The target is a putative restriction endonuclease domain-containing protein from Bacteroidota, possibly a single domain of it.

Target sequence: MDSFELKFPDKVLDSFTEEEFYLFCQQNRDLKFERTFDKRIIIMTPSGGLIGNKGMRIGARLDAWNEQTNLGYTFDSSTGFTLPNAAVRSPDASWVAKARWEALSLAEQERFPPICPDFIIELMSPSDRLSELHKKMEEYQSNGCRLGWLIDSAKRVTYIYRSEGMIENPFNKVLDGEMVLPGFSLNLTKIF

Starting nanobody, numbered sequentially like the target: QVQLQESGGGVVGPGGSLRLACAFSGRSPSTYTIAWFRQTPGEERDFVAAILWSRGITSYGDFVEGRFTITRDNAKNTVNLQMNFLKPEDTADYYCAAEDVRSPTPGEPYWGQGTQVTVSS

The two are predicted to dock like this:
């Protein structure tokens, strides 16, 4: 998904509270926003049709697994999560373990929930730079994400992020949810 | 405190079999996912297999190709990994890991000390 930073004077950004950011997003519902740890505001543009199709197919498989197991909750690319470091991020697909989601109040669930997903998927678009997405995946990891997949369809490789480090997984090797998503697997050759 | 102790490693010829065991103690395993990982020198740990204790749901790394089977023993609080048709590339240190799936604030997994598997050509 293409993105760009909205420029503000630093003093304005520093005083911009989480509540004010949420209200700002609600007043601009035609746009999708992220917020960095250091309070910069990033605007996300709509995905192209190819990326939207592949993202939907991946999310549907994750959700089907979750319906069968009832181990947590799945979220699409429109969901903003407030991470422990105060960033607000919207992964292309995500999953939160049942106990963690249900420990949130209803009010927290209805806003940008203050939780880092246990599992996230980021799907690279042609305009994305790998170095920037690598940093974003490391941010998720340092904020509590236990398993992350960064899918590079152009190179046909997935970068798998765990607390032990990152590894590369070519598309001809099935992705597995491991201990985080027991029984979940994803064959990207069937999608790409 | 959760403690994990692996056993069953050893040396075997190609095509042979080994059975690894991971003893889970300190707490009930009932809310845990318990997994096996392996590591060769100079490489990151690689996922082998996992079992969700409560439901018996299993996962396997792609390289397993149906050769390994993970099971649980409720009476002994033990997770077993039956490894068949072993290949030289299966040579590694094998580690047991456990994570509480019902914790609202999950931390790092618990890890065992590891057990060496050597498949000599």
């Amino acid at each position: 998904m293409d993105s760009f930073e909205l420029k503000f004077p630093d003093k304005v950004l520093d005083s911009f509270t989480e509540e004010e950011f949420y209200l700002f997003c609600q007043q601009n519902r035609d746009l999708k926003f992220e917020r960095t740890f250091d309070k910069r505001i990033i605007i996300m543009t709509p995905s192209g049709g190819l990326i939207g199709n592949k993202g939907m197919r991946i999310g549907a498989r994750l959700d089907a697994w979750n319906e069968q197991t009832n181990l947590g909750y799945t979220f699409d690319s429109s969901t903003g999560f407030t991470l422990p470091n105060a960033a607000v991020r919207s992964p292309d697909a995500s999953w939160v373990a049942k106990a963690r989601w249900e420990a949130l109040s209803l009010a927290e669930q209805e806003r940008f929930p203050p939780i880092c997903p246990d599992f996230i998927i980021e799907l690279m678009s042609p305009s994305d730079r790998l170095s920037e997405l690598h940093k974003k995946m490391e941010e998720y990891q340092s904020n509590g994400c236990r398993l992350g997949w960064l899918i590079d369809s152009a190179k046909r490789v997935t970068y798998i992020y765990r607390s032990e480090g990152m590894i590369e997984n070519p598309f001809n090797k099935v992705l597995d949810g491991e201990m985080v998503l027991p029984g979940f697997s994803l064959n990207l050759t069937k999608i790409f | 405190q959760v403690q994990l102790q692996e056993s069953g490693g050893g040396v075997v010829g190609p095509g042979g079999s080994l059975r690894l065991a991971c003893a889970f103690s300190g707490r009930s395993p009932s809310t845990y996912t318990i997994a096996w990982f392996r590591q060769t020198p100079g490489e990151e740990r690689d996922f082998v297999a996992a079992i969700l204790w409560s439901r018996g749901i299993t996962s396997y790394g792609d390289f397993v190709e149906g050769r390994f089977t993970i099971t649980r023993d409720n009476a002994k609080n033990t997770v077993n990994l039956q490894m068949n048709f072993l290949k030289p590339e299966d040579t590694a240190d094998y580690y047991c890991a456990a994570e509480d799936v019902r914790s609202p604030t999950p931390g790092e997994p618990y890890w065992g000390q590891g057990t060496q598997v050597t498949v000599s050509s």

Every structure and outcome here comes from a computed prediction of the interface, not from measurement.

What happens when the binder's CDR2 takes two branched, hydrophobic side chains, T58L+S59I?

Result: The calculation strongly disfavors the pair, and no reliable complex emerges. T58 only grazes the target, but S59 hydrogen-bonds to the backbone of target G183, which isoleucine's side chain cannot do. That loss is a plausible cause, though the two edits cannot be separated.

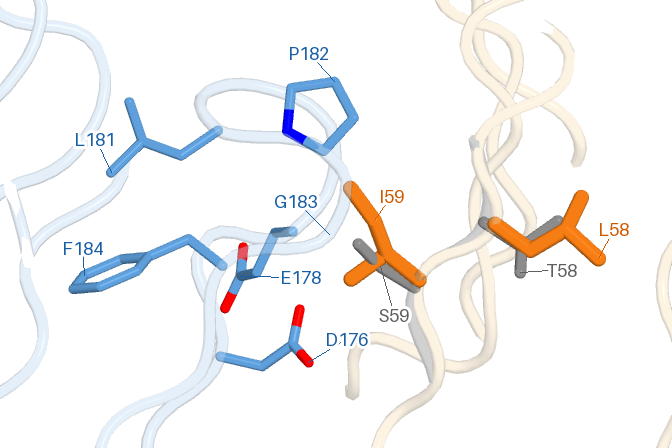
T58L+S59I laid onto the earlier pose near target D176, E178 and G183, with old side chains gray, new ones orange and target residues blue. Here and below, any dashes link polar atoms that lie close in one sampled model; the description keeps to bonds found in a majority of the models.

Does a positive charge suit CDR2, as in L52R?

Result: The calculation is indifferent, and the starting design remains the baseline. Arginine rests against target L71 and P182 just as leucine does, while a few contacts change elsewhere. Its long aliphatic stem probably substitutes for leucine.

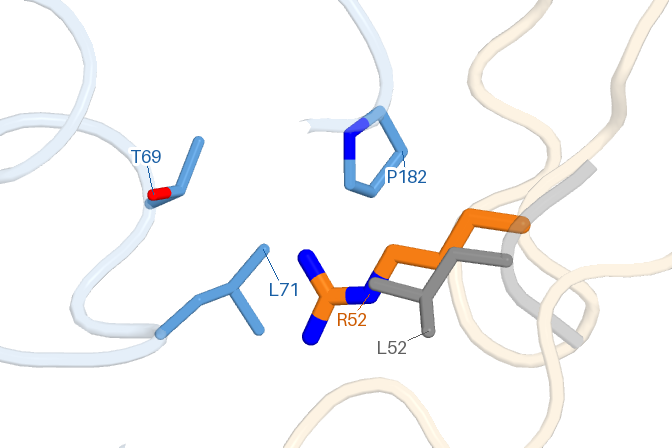
L52R beside target T69, L71 and P182.

How does a larger hydrophobic residue fare in CDR1, with A35L?

Result: It is heavily disfavored. The binder's alanine lies against target M179, as do T33, F37, A50 and A97. With leucine, no dependable pose is found, which suggests that this cradle around the methionine has little spare room.

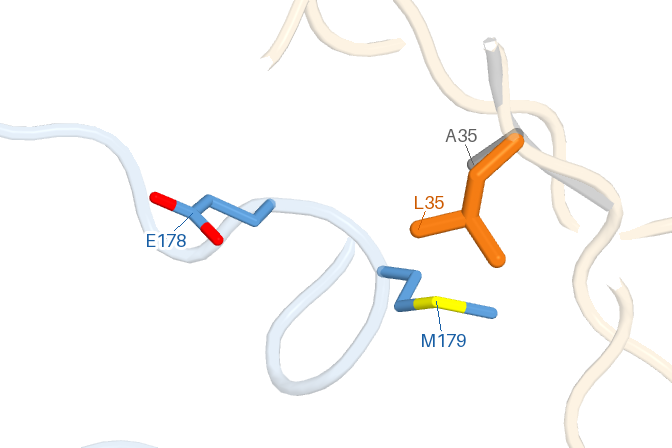
A35L laid onto the earlier pose by target E178 and M179.

What about an aromatic ring there, A35Y?

Result: This too is strongly disfavored, with no credible docking. Aromatic rings often pair well with methionine, but only where they fit. Both replacements point to a need for a small side chain facing target M179.

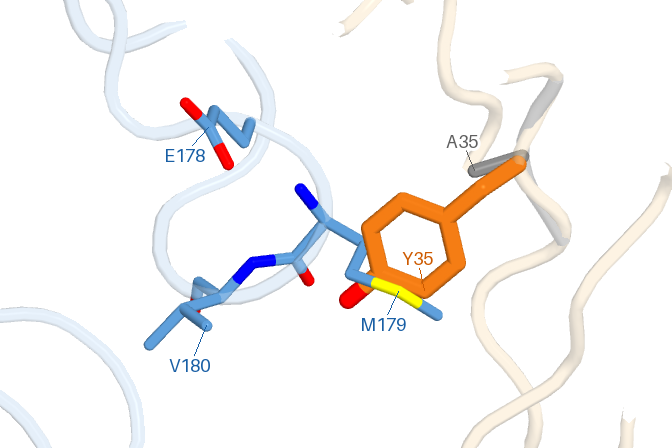
A35Y laid onto the earlier pose by target E178, M179 and V180.

What comes of adding charges to CDR2 and CDR3, with S59K+S103E?

Result: The calculation disfavors them by a wide margin and cannot place the binder with confidence. Lysine replaces the short serine bonded to target G183, while glutamate replaces one that merely brushes target A99 and R100. Suspicion falls on position 59 again, but neither edit is tested alone.

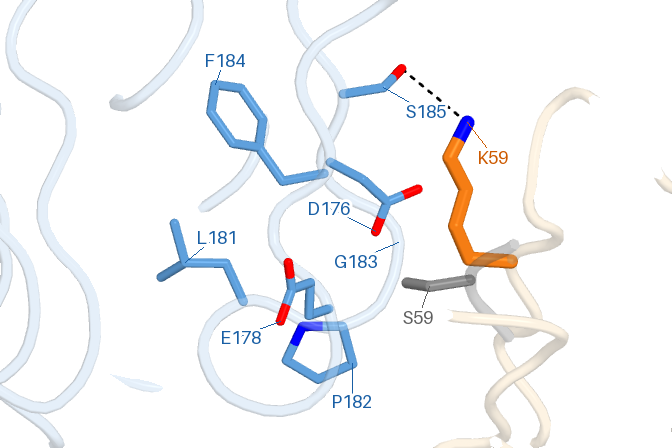
S59K near target D176, E178 and G183.

How does CDR2 respond to I57Y?

Result: The edit is favored and enters the baseline. Isoleucine lies on target P182, whereas tyrosine reaches T69 in a nearby helix. Elsewhere, binder V101 picks up P182, R102 meets L71, and T33 bonds to the backbone of M179, though P106 leaves R100. The broader ring may help the neighboring loops settle onto this patch.

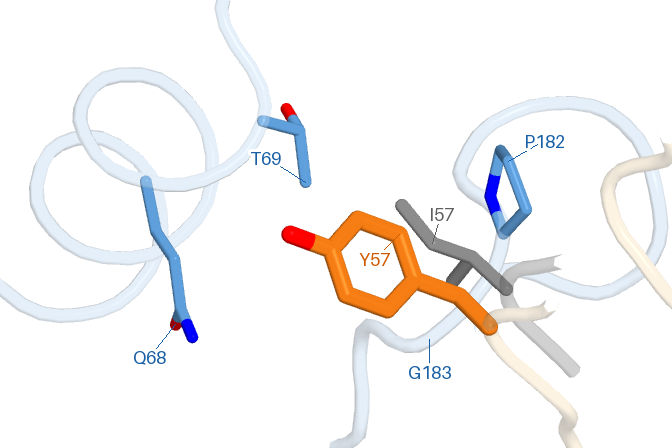
I57Y beside target Q68, T69, P182 and G183.

What does one extra methyl group do, in S59T?

Result: The calculation shows no real preference, so serine stays. Threonine preserves the hydrogen bond to the backbone of target G183 and adds a contact with D176. A short side chain with a hydroxyl appears sufficient.

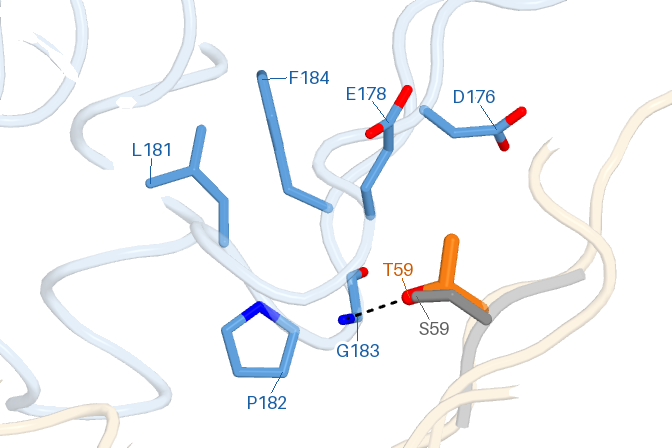
S59T near target D176, E178 and G183.

Does it matter if CDR3 becomes more hydrophobic through T105I?

Result: The outcome is essentially unchanged, and the edit is not kept. Neither threonine nor isoleucine touches the target consistently, so the added hydrophobic surface apparently has nothing to cover.

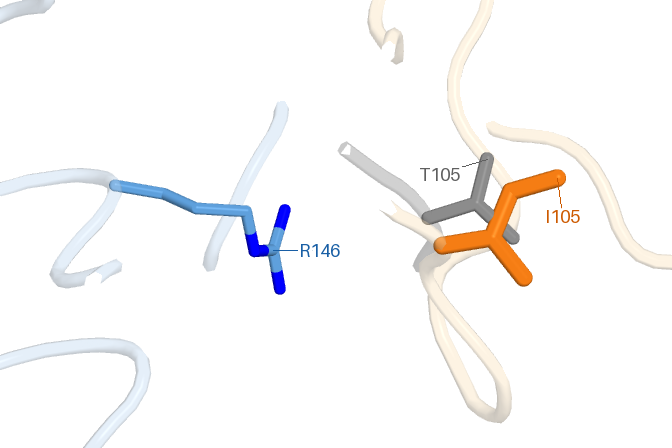
T105I with target R146.

What follows from trading an acid for a large ring in CDR3, E99W?

Result: This candidate is sharply disfavored. The binder's glutamate forms a salt bridge with target R146 and also touches M179, while tryptophan yields no trustworthy pose. Lost charge pairing, crowding near the methionine, or both could be responsible.

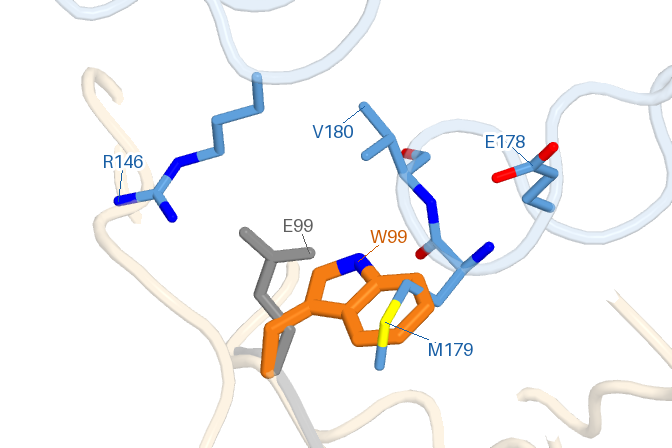
E99W laid onto the earlier pose by target R146, E178 and M179.

What if a CDR2 side chain is removed altogether, with L52G?

Result: The calculation strongly disfavors glycine and gives no convincing complex. Leucine covers target L71 and P182, and glycine has nothing to cover them with, besides making the loop more flexible. Since arginine is tolerated, the requirement seems to be a substantial stretch of aliphatic carbon.

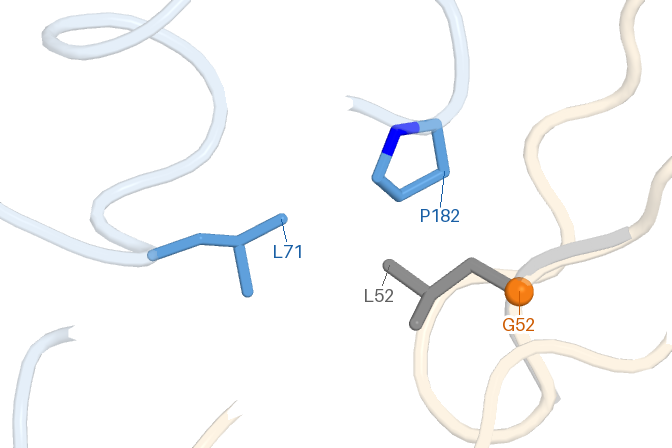
L52G laid onto the earlier pose by target L71 and P182.

How does tyrosine do in place of a CDR3 proline, P106Y?

Result: It is disfavored. In this baseline the proline has no lasting contact, whereas tyrosine meets target W95 and A97 and bonds to the backbone of V180. However, binder T33 loses its bond to M179, D62 leaves K173, and E99 no longer packs against R146. The new contacts may not repay the rearrangement.

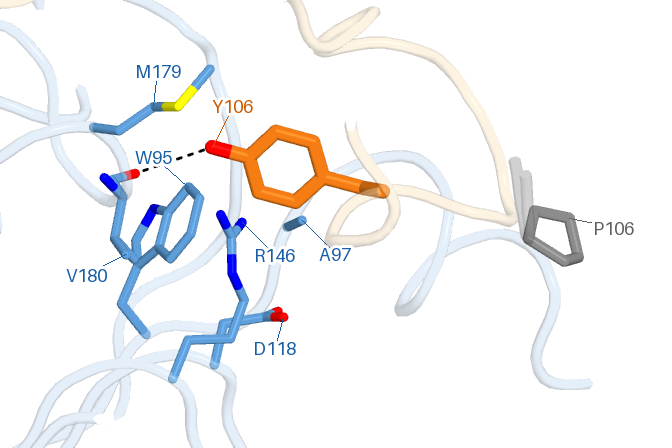
P106Y near target W95, A97 and V180, with the old binder laid onto the new pose.

And phenylalanine at a neighboring proline, P104F?

Result: The calculation disfavors this as well. Proline sits against target A97, R100 and R146. Phenylalanine gives up R100 but adds W95, D118, V180 and a backbone hydrogen bond to R146, while binder R102 lets go of L71. The contacts do not explain the decline, and a wider footprint is evidently no guarantee of better predicted binding.

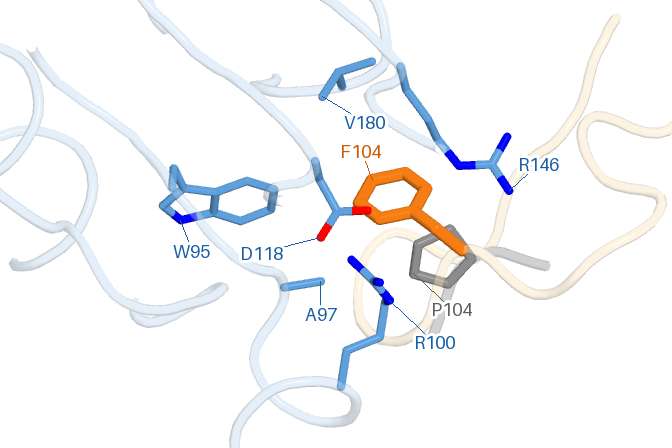
P104F among target W95, A97, R100, D118, R146 and V180.

What happens if the tyrosine moves from CDR2 to CDR3, with Y57I+V101Y?

Result: The exchange is disfavored. Position 57 returns from target T69 to P182, and Y101 touches only L71 where valine also reaches P182. The T33 bond to target M179 and the R102 contact with L71, both gained with Y57, disappear. Undoing a favored edit could explain the decline, so the effect of Y101 itself stays uncertain.

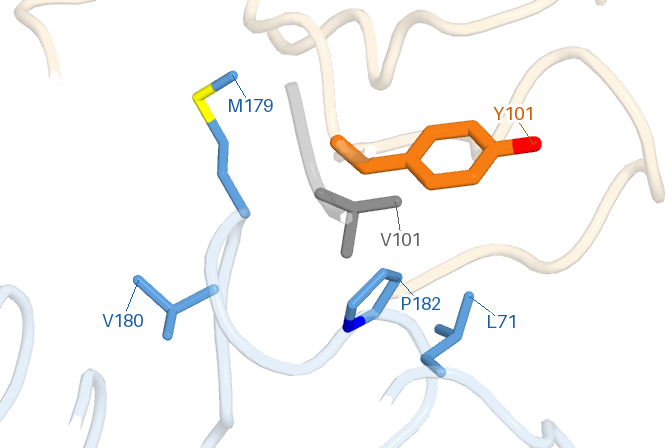
V101Y beside target L71, M179, V180 and P182.

How does an aliphatic side chain fare in CDR3, with P104L?

Result: The calculation favors it, and it joins Y57 in the baseline. Leucine exchanges proline's contacts for target A99, and the pose shifts: binder T33 meets P182, F47 meets M179, and P106 regains R100. Leucine may allow a better seating than either ring. The contacts lost with P106Y are lost here too, so those losses alone cannot decide an outcome.

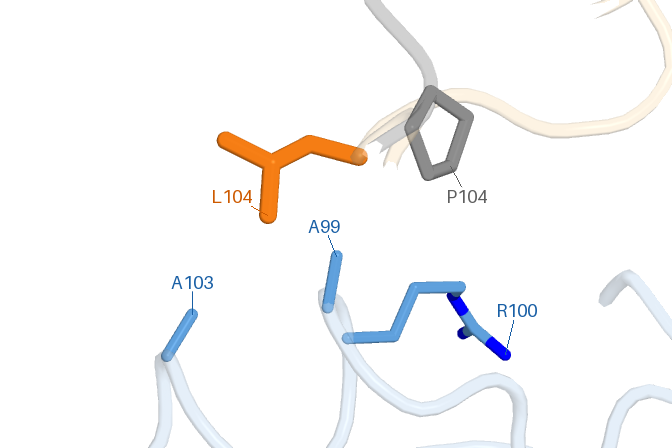
P104L by target A99, R100 and A103, with the old binder laid onto the new pose.

Does arginine suit CDR2 position 59, as S59R?

Result: It is strongly disfavored, leaving no reliable pose. In the current baseline, serine hydrogen-bonds to target D176 and the backbones of E178 and G183. Nearby acids might seem to invite a positive charge, but arginine is probably too long for this close network. That fits the tolerance of threonine and the poor showing of the lysine candidate.

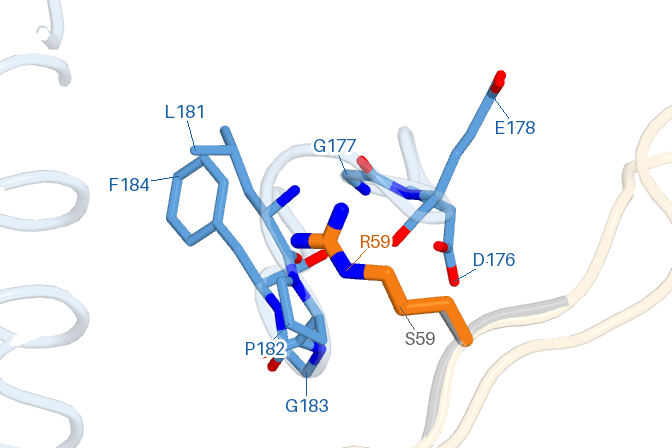
S59R laid onto the earlier pose near target D176, E178 and G183.

What do two CDR3 edits, V101T+P109L, do together?

Result: The pair is favored, and both pass into the baseline. Threonine keeps valine's contact with target L71. Leucine reaches M179, where proline has no steady partner, and the backbone of binder D62 bonds to K173. Fuller burial of the methionine is an appealing explanation, although this candidate cannot divide the credit.

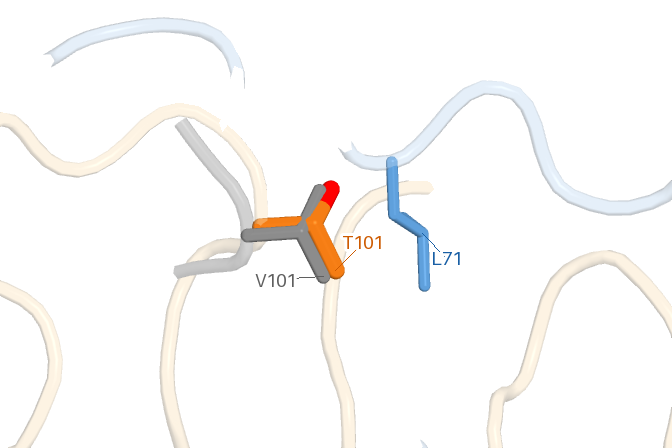
V101T beside target L71.

What if that new leucine becomes an acid, L109E?

Result: The calculation disfavors glutamate. It only skims target M179 and R146, forming no salt bridge, and the D62 bond to K173 vanishes. This single edit supports the inference that hydrophobic contact with M179 is useful at position 109.

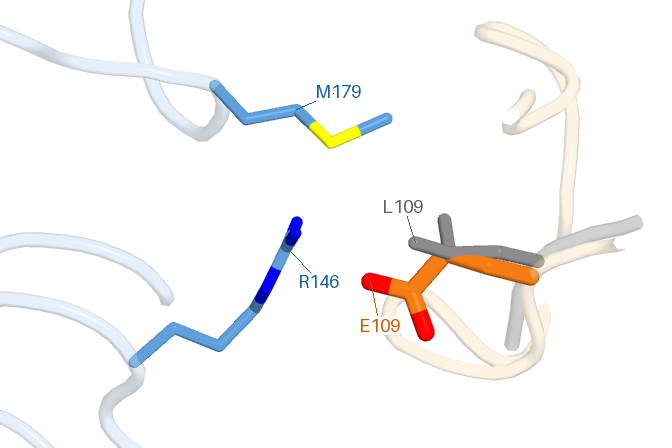
L109E near target R146 and M179.

How does CDR3 take a restored proline and a new arginine, L104P+G107R?

Result: The combination is heavily disfavored. Proline loses the contact with target A99, and arginine presses against R146, which glycine hardly touches. The pose shifts, separating binder T33 from P182, F47 from M179 and L52 from T69, despite new framework contacts. Like-charge repulsion, lost glycine flexibility and the removal of a favored leucine could each contribute.

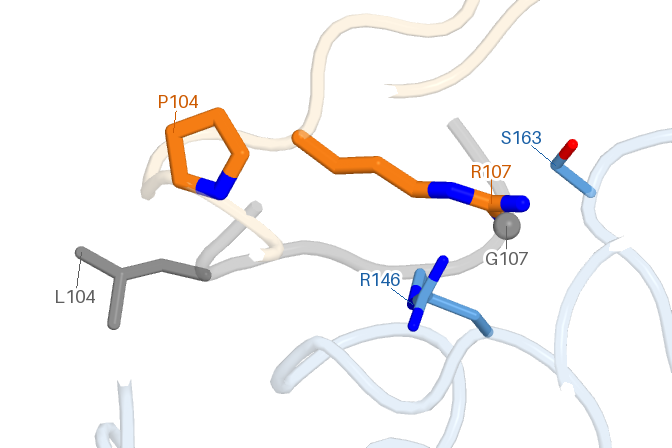
L104P+G107R near target R146 and S163, with the old binder laid onto the new pose.

The best design overall carries I57Y+V101T+P104L+P109L. The calculation favors it strongly over the start and models its interface with confidence.

Final sequence: QVQLQESGGGVVGPGGSLRLACAFSGRSPSTYTIAWFRQTPGEERDFVAAILWSRGYTSYGDFVEGRFTITRDNAKNTVNLQMNFLKPEDTADYYCAAEDTRSLTPGELYWGQGTQVTVSS

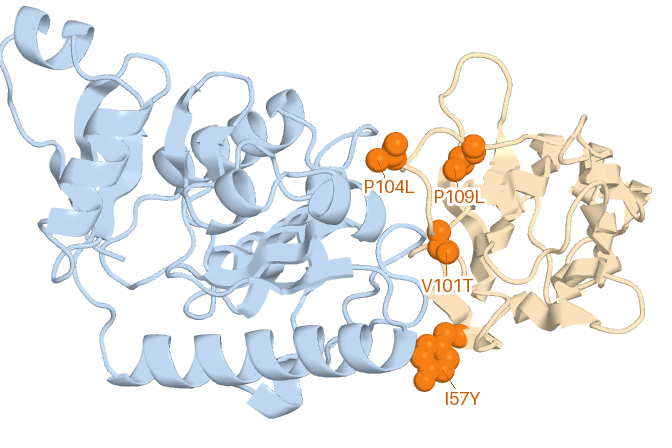
The final complex, with the target pale blue, the binder pale orange and side chains that differ from the start as orange spheres.

What, then, does this target want from a binder? The predictions favor a close cradle around target M179, built from binder T33, A35, F37, F47, A50 and L109. Position 35 does best small, and position 109 hydrophobic. Beside it, the target's T69, L71 and P182 patch suits a side chain with aliphatic bulk at binder position 52 and tyrosine at 57, with T101 also touching L71.

The favored polar anchors are serine or threonine at binder position 59, facing target D176, E178 and G183, and glutamate at 99, paired with target R146. At 104, leucine against target A99 is preferred to proline or phenylalanine.

The predictions argue against enlarging A35, stripping L52 to glycine, putting a long side chain at 59, replacing E99 with tryptophan, or placing an acid at 109. Aromatic rings at 104 and 106 are disfavored despite their extra contacts, and arginine at 107, next to target R146, is suspect, though it is never tested alone.